Tuning a two-helix minibinder against a bacterial CRM domain

A phenylalanine on a strand, with an isoleucine next to it and the alanines of a helix nearby, is the only aromatic residue in this binding site. The target was a CRM domain-containing protein from Eubacteriales, and the binder was a 64-residue design that met it with two helices and a connecting loop.

Target sequence: MTSKQRTELKAQAMKLDSIFQIGKSSLTPQSIEAIRAALKARELIKINVLKNCDDDTNELANLIAERTGAEVVQVIGKKIILYKQNMQKLEKRRLAEKRAEKKKEAAKKRARENKRGTKSEWTRADSLRKKSQAKKNK

Starting binder: SPEERERELAAQYRQLLEDFVEGYRELQEERPGNPEAFRDQLAFFLIRAAALLREYREFREELQ

Computed backbone of the complex, before any changes:
Amino acid sequence: MTSKQRTELKAQAMKLDSIFQIGKSSLTPQSIEAIRAALKARELIKINVLKNCDDDTNELANLIAERTGAEVVQVIGKKIILYKQNMQKLEKRRLAEKRAEKKKEAAKKRARENKRGTKSEWTRADSLRKKSQAKKNK
Amino acid sequence: SPEERERELAAQYRQLLEDFVEGYRELQEERPGNPEAFRDQLAFFLIRAAALLREYREFREELQ
Repeated sequence: MTSKQRTELKAQAMKLDSIFQIGKSSLTPQSIEAIRAALKARELIKINVLKNCDDDTNELANLIAERTGAEVVQVIGKKIILYKQNMQKLEKRRLAEKRAEKKKEAAKKRARENKRGTKSEWTRADSLRKKSQAKKNK
Repeated sequence: SPEERERELAAQYRQLLEDFVEGYRELQEERPGNPEAFRDQLAFFLIRAAALLREYREFREELQ
């Protein structure tokens, strides 16, 4: 994790509420399971270590990071900020961005065609040939 | 022993519930009237509770 990435993650984390509490029982297998699920869903989470927890917050943060494969972004008082990139979620976002861009381009093209009708007649034969080829390949 | 394991699971559930209640109290002190934060804490409490329930069911099946 770069220093720039860490600074950006710290800024994002300031807006978060804690979604998970660690209390007197400290870490349990159930807690680790829930943290892994939270990281998979959100990538960046804030954990509150309750006042009744006797464990050191920095040591807890390192232990959780080891067991979940996350990185410790920051420890502030009794708050732990963890980050774990979800490569599957990242790929889905990249695909959605590509589809949205293609949809915008198609909508812009349709709007232009509706304003003037179809493209000039001298290019109509090329358009029909391309459509026929695409349907044949489907 | 089986009796010790059952007491352990019951104690784990009780502690999980107490931690959830205390976590809610601390949240209300920091961010009063934030139902979205409470919903998140409840969801992840339920994930932990479900894991304990699975462990208890497996324990009971092994006794049979």

A script chose the mutations, making each variant from the best design so far, here called the parent sequence. All structures and outcomes were computed, and none was tested in the laboratory.

1. G23→W with R54→E came out far behind in the prediction. In the binder's first helix, G23 had only grazed target Q21 and L50, while R54, in the second, had formed a salt bridge with target E33. The variant could not be placed reliably on the target. Crowding by tryptophan and repulsion between glutamates were both plausible causes.

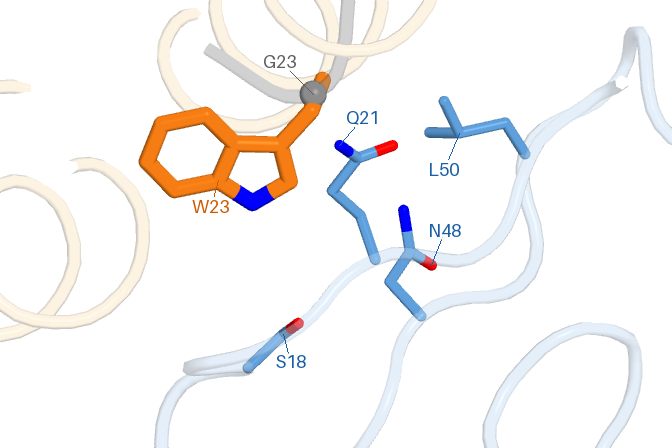
G23→W, with the old residue in gray, the new one in orange and target S18, Q21, N48 and L50 in blue. These views use one predicted model apiece and draw its polar contacts as dashes; only those that persist from model to model count as bonds in the text.

2. F44→M with R48→Y was predicted to bind more tightly. In the second helix, methionine kept the phenylalanine's contacts with target I19, F20 and A38 and also reached A34 and I35, perhaps because a flexible chain fitted this hydrophobic patch better. Tyrosine lay against target F20, Q30 and S31, as arginine had, but left A34 and traded a hydrogen bond to the Q21 backbone for one to T28. Either mutation could have supplied the gain, and both entered the parent sequence.

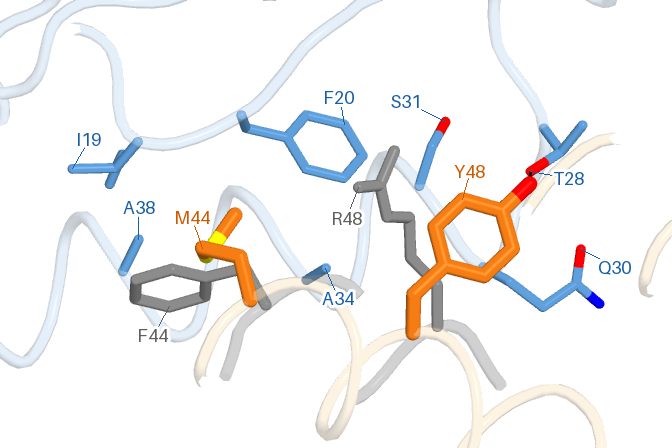
F44→M and R48→Y among target I19, F20, T28, Q30, S31, A34 and A38.

3. L27→A with E30→Q brought a large predicted loss. Near the end of the first helix, alanine gave up the leucine's contact with target D17, and neutral glutamine could not replace the glutamate's salt bridge to target K79. Binder E26 also slipped away from target L50 and K51. A new hydrogen bond from binder Q41 to target Q21 evidently did not compensate.

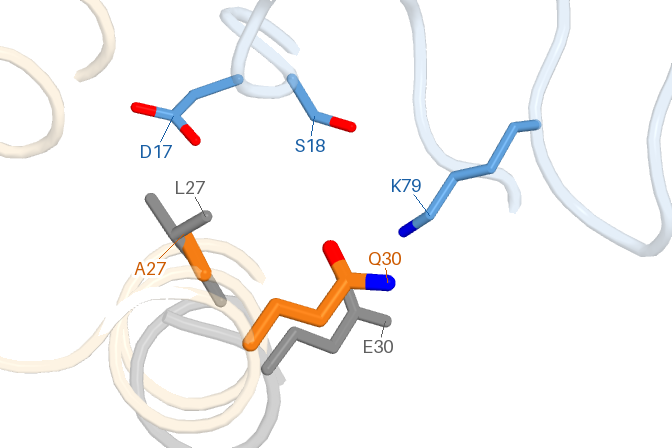
L27→A and E30→Q beside target D17, S18 and K79.

4. E30→D with R54→Y was computed to be strongly unfavorable. Aspartate kept the negative charge but scarcely reached target K79, suggesting that this salt bridge needed glutamate's extra length. Tyrosine lost the arginine's pairing with target E33 and found no lasting partner. Binder E26 and E29 also lost their contacts with target K51.

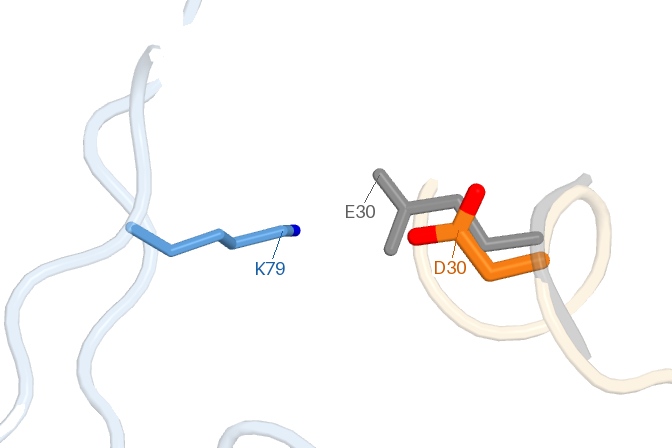
E30→D near target K79.

5. E26→Q came out ahead in the prediction and was carried forward. This first-helix residue kept its hydrogen bond to target N48, which an amide can make without a charge, but let go of L50 and K51. Elsewhere, binder Q15 met target K24 and binder D19 gained a hydrogen bond to target N52, while binder E29 and I47 parted from target K51 and A37, respectively. This mixed exchange did not clearly explain the gain, though it suggested that contact with target K51 was dispensable.

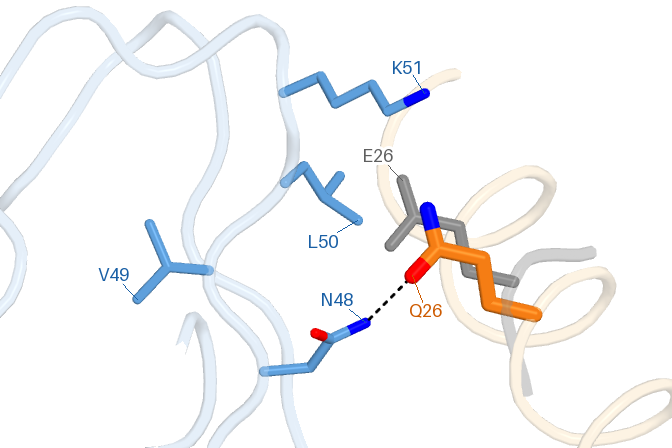
E26→Q alongside target N48, V49, L50 and K51.

6. G23→Y was predicted to bind far more weakly. Glycine had let the first helix pass close to target Q21 and L50, and with tyrosine there was no trustworthy binding arrangement. As the only mutation, it implied that a position with little contact can still lack room for a ring.

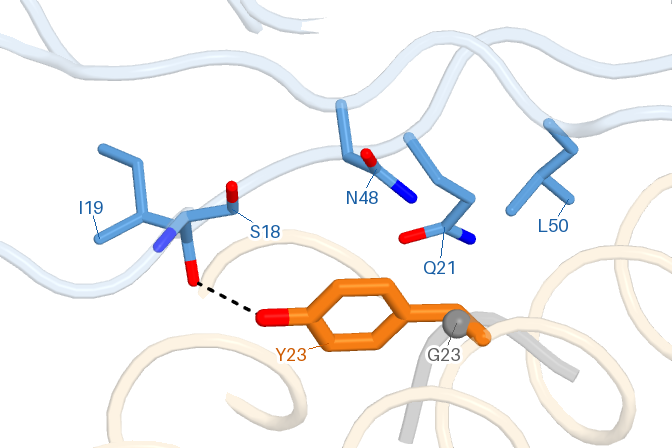
G23→Y with target S18, I19, Q21, N48 and L50.

7. A51→H produced a large predicted loss. Alanine, in the second helix, had rested against target Q30, and histidine touched both Q30 and E33. However, the salt bridge from binder R54 to target E33 disappeared, as did the hydrogen bond from binder D19 to target N52. The ring may have displaced a better partner for that glutamate.

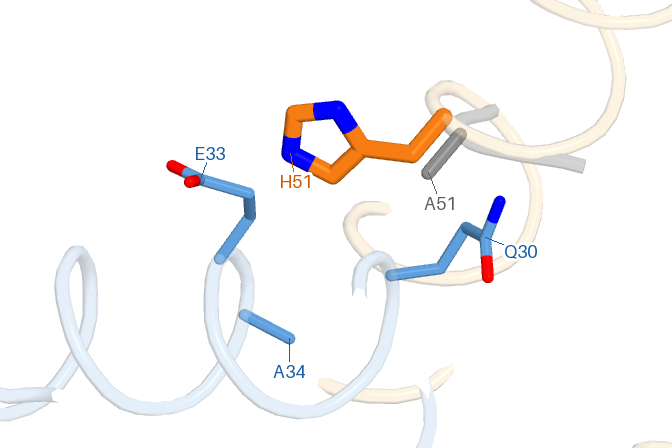
A51→H facing target Q30, E33 and A34.

8. G23→E with I47→M fell far behind in the prediction. The binder adopted a different pose: its new glutamate made a hydrogen bond to target T7 and a salt bridge with K10, and residue 47 moved from target A34 to M14. Appealing as those contacts looked, they probably reflected a glutamate that could not fit where glycine had been.

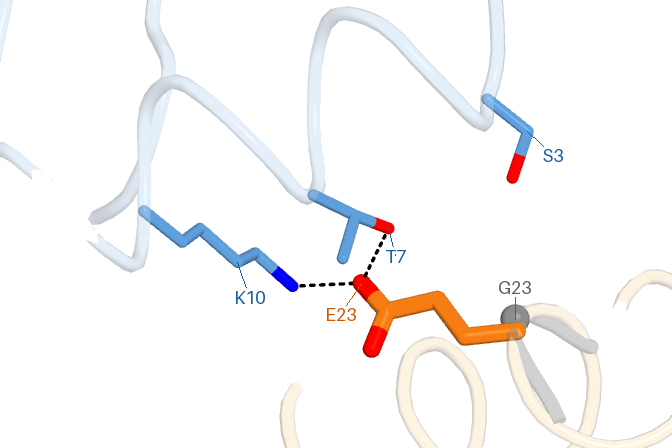
G23→E near target S3, T7 and K10, with the old binder laid onto the new pose.

9. I47→E with R54→A was computed to be highly unfavorable. Glutamate kept the isoleucine's contact with target A34 and added A37, but those methyl groups offered nothing to balance its charge. Alanine removed the salt bridge to target E33, and binder Q15 lost touch with target K24. Either second-helix mutation could have been costly.

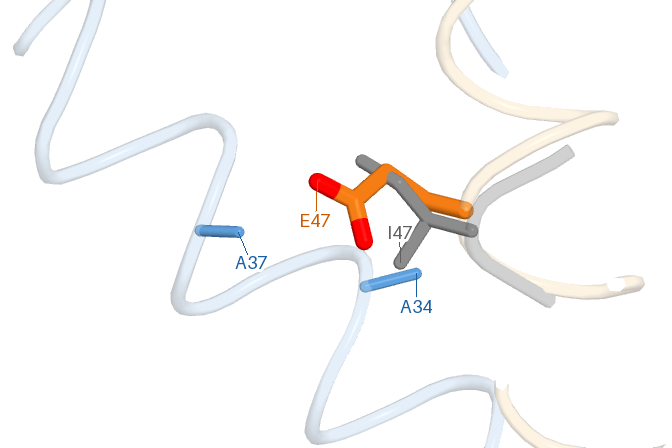
I47→E against target A34 and A37.

10. F20→M with M44→G was predicted to bind much more weakly. The binder's own F20, in the first helix, had merely brushed target Q21, and its replacement made no lasting contact. Glycine at 44 gave up nearly all the packing against target I19, F20, A34, I35 and A38. That looked the likelier cause, since glycine both leaves a gap and tends to destabilize helices.

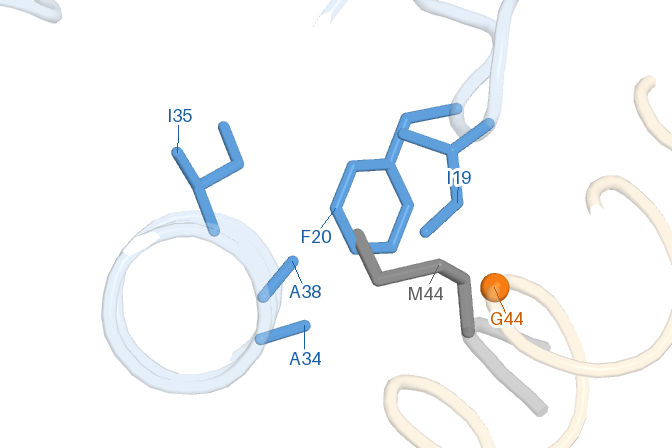
M44→G over target I19, F20, A34, I35 and A38.

11. R31→K with R54→M came out behind in the prediction. In the binder's loop, lysine preserved the salt bridge to target D17 but lacked the packing that arginine's broad, flat end can provide. Methionine, being uncharged, could not continue the pairing with target E33. The loss was milder than in the other variants that replaced R54, hinting that their accompanying mutations mattered.

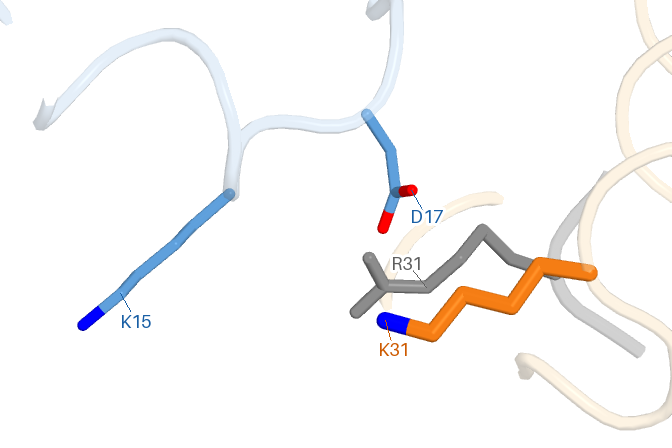
R31→K beside target K15 and D17.

12. G23→W, this time alone, gave a large predicted loss. Where glycine had skimmed target Q21 and L50, tryptophan again left the binder without a dependable placement. Binder R54 was intact, so the bulky ring was enough to disrupt the modelled complex without any charge reversal.

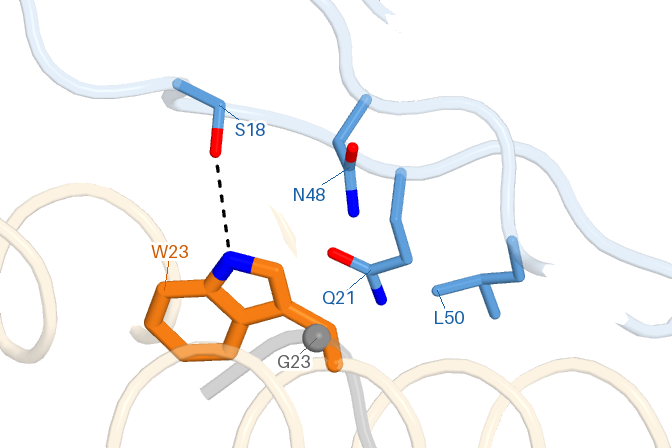
G23→W amid target S18, Q21, N48 and L50.

13. L9→F with L27→V was computed to be favorable, and both joined the parent sequence. Leucine at 27 had touched target D17, whereas valine, which branches closer to the backbone, lay against both D17 and S18. Position 9, early in the same helix, had no persistent target contact before or after. A snugger valine was the visible explanation, but an indirect contribution from phenylalanine remained possible.

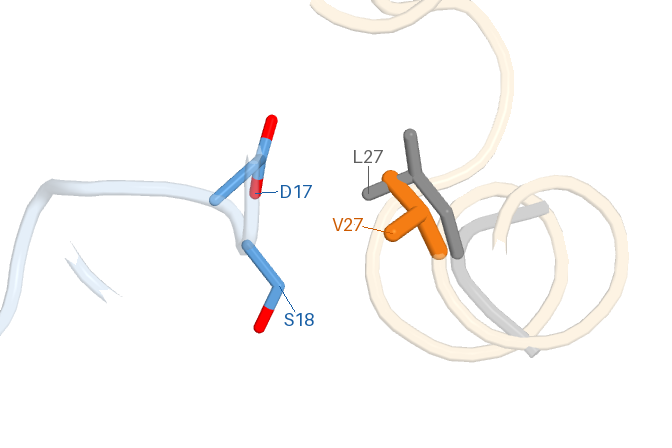
L27→V next to target D17 and S18.

14. Q15→K with E30→L landed far behind in the prediction. Binder Q15 had made only glancing contact with target K24, S25 and N52, while binder E30 had paired with target K79. No convincing pose emerged. Adding a positive charge near one target lysine and removing the acidic partner of another could both have unsettled the first helix.

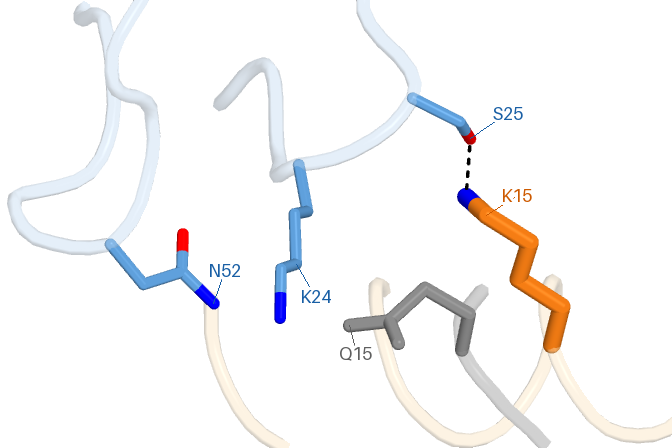
Q15→K near target K24, S25 and N52.

15. Q15→S with D19→N was predicted to bind far more weakly. The short serine lost the glutamine's light contacts, and asparagine stayed against target L50 but dropped the hydrogen bond to N52. Farther along the first helix, binder V27 left target D17 and S18. Aspartate, the stronger hydrogen bond acceptor, may have helped keep the whole helix seated.

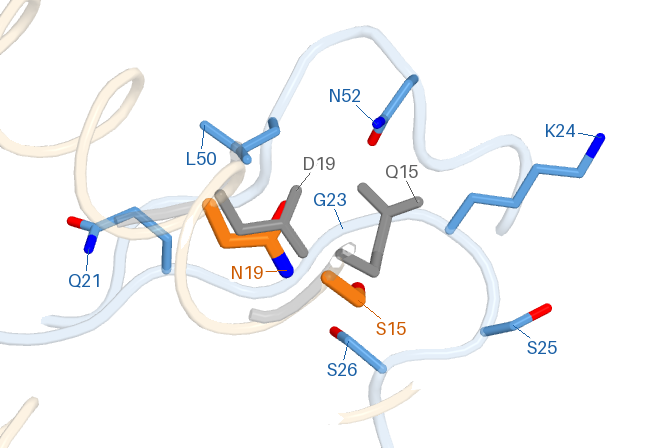
Q15→S and D19→N with target Q21, G23, K24, S25, S26, L50 and N52.

16. N34→S with E55→Y resulted in a predicted loss. In the loop, serine retained only a faint contact with target D17, to which asparagine had hydrogen bonded. In the second helix, tyrosine leaned on target Q30 without reproducing the glutamate's hydrogen bond. Mere proximity seemed a poor substitute for those polar interactions.

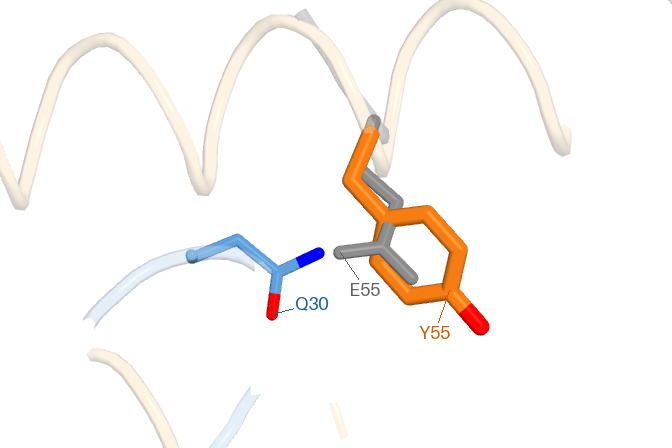
E55→Y beside target Q30.

17. R31→D with M44→T was computed to be strongly unfavorable. In the parent sequence, arginine had paired with target D17 and hydrogen bonded to the backbone of M14, K15 and L16, while methionine had covered target I19, F20, A34 and A38. The variant had no reliable pose. Aspartate probably repelled target D17, and threonine was likely too short and polar for the hydrophobic patch.

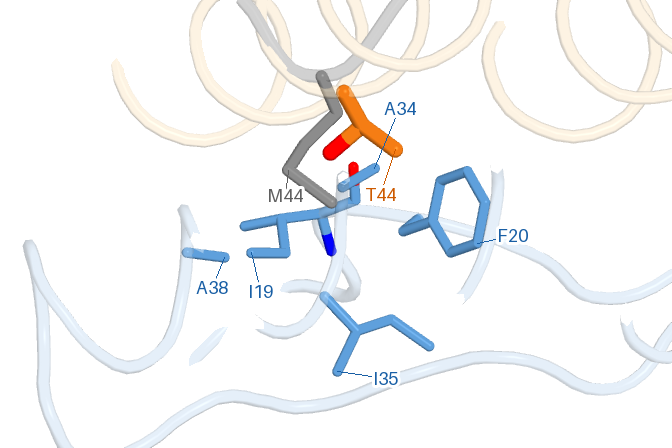
M44→T with target I19, F20, A34, I35 and A38, the variant laid onto the earlier design's pose.

The best design was variant 13, which carried L9→F, E26→Q, L27→V, F44→M and R48→Y. It came out far ahead of the starting binder in the prediction, with a confidently modelled interface.

Final binder: SPEEREREFAAQYRQLLEDFVEGYRQVQEERPGNPEAFRDQLAMFLIYAAALLREYREFREELQ

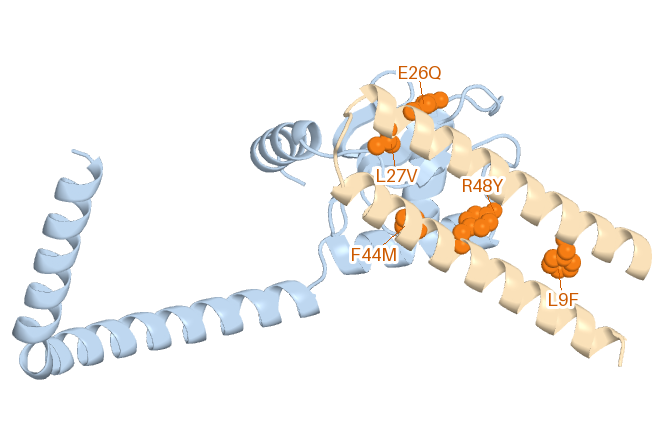
The final complex, with the target in pale blue, the binder in pale orange and side chains that differ from the start as orange spheres.

The predictions favored a second helix that covered the hydrophobic patch around target F20. That meant a long nonpolar side chain at binder position 44, a hydrophobic one at 47, a tyrosine at 48 able to pack and hydrogen bond to target T28, and a small alanine at 51. On the first helix, they favored glycine at 23, neutral glutamine at 26 facing target N48, and a compact branched residue at 27.

Around this core, the favored design matched polar partners by charge and reach: binder D19 with target N52, binder E30 with target K79, binder R31 and N34 with target D17, binder R54 with target E33, and binder E55 with target Q30. These positions were only mutated in pairs, so their individual worth remained an inference. Binder D40 and Q41, never varied, added a salt bridge to target R42 and hydrogen bonds around target I19. The clearest things to avoid were rings at binder positions 23 and 51. The predictions also weighed against variants that shrank residue 44, put a charge at 47 or broke the salt bridges to target K79 and E33.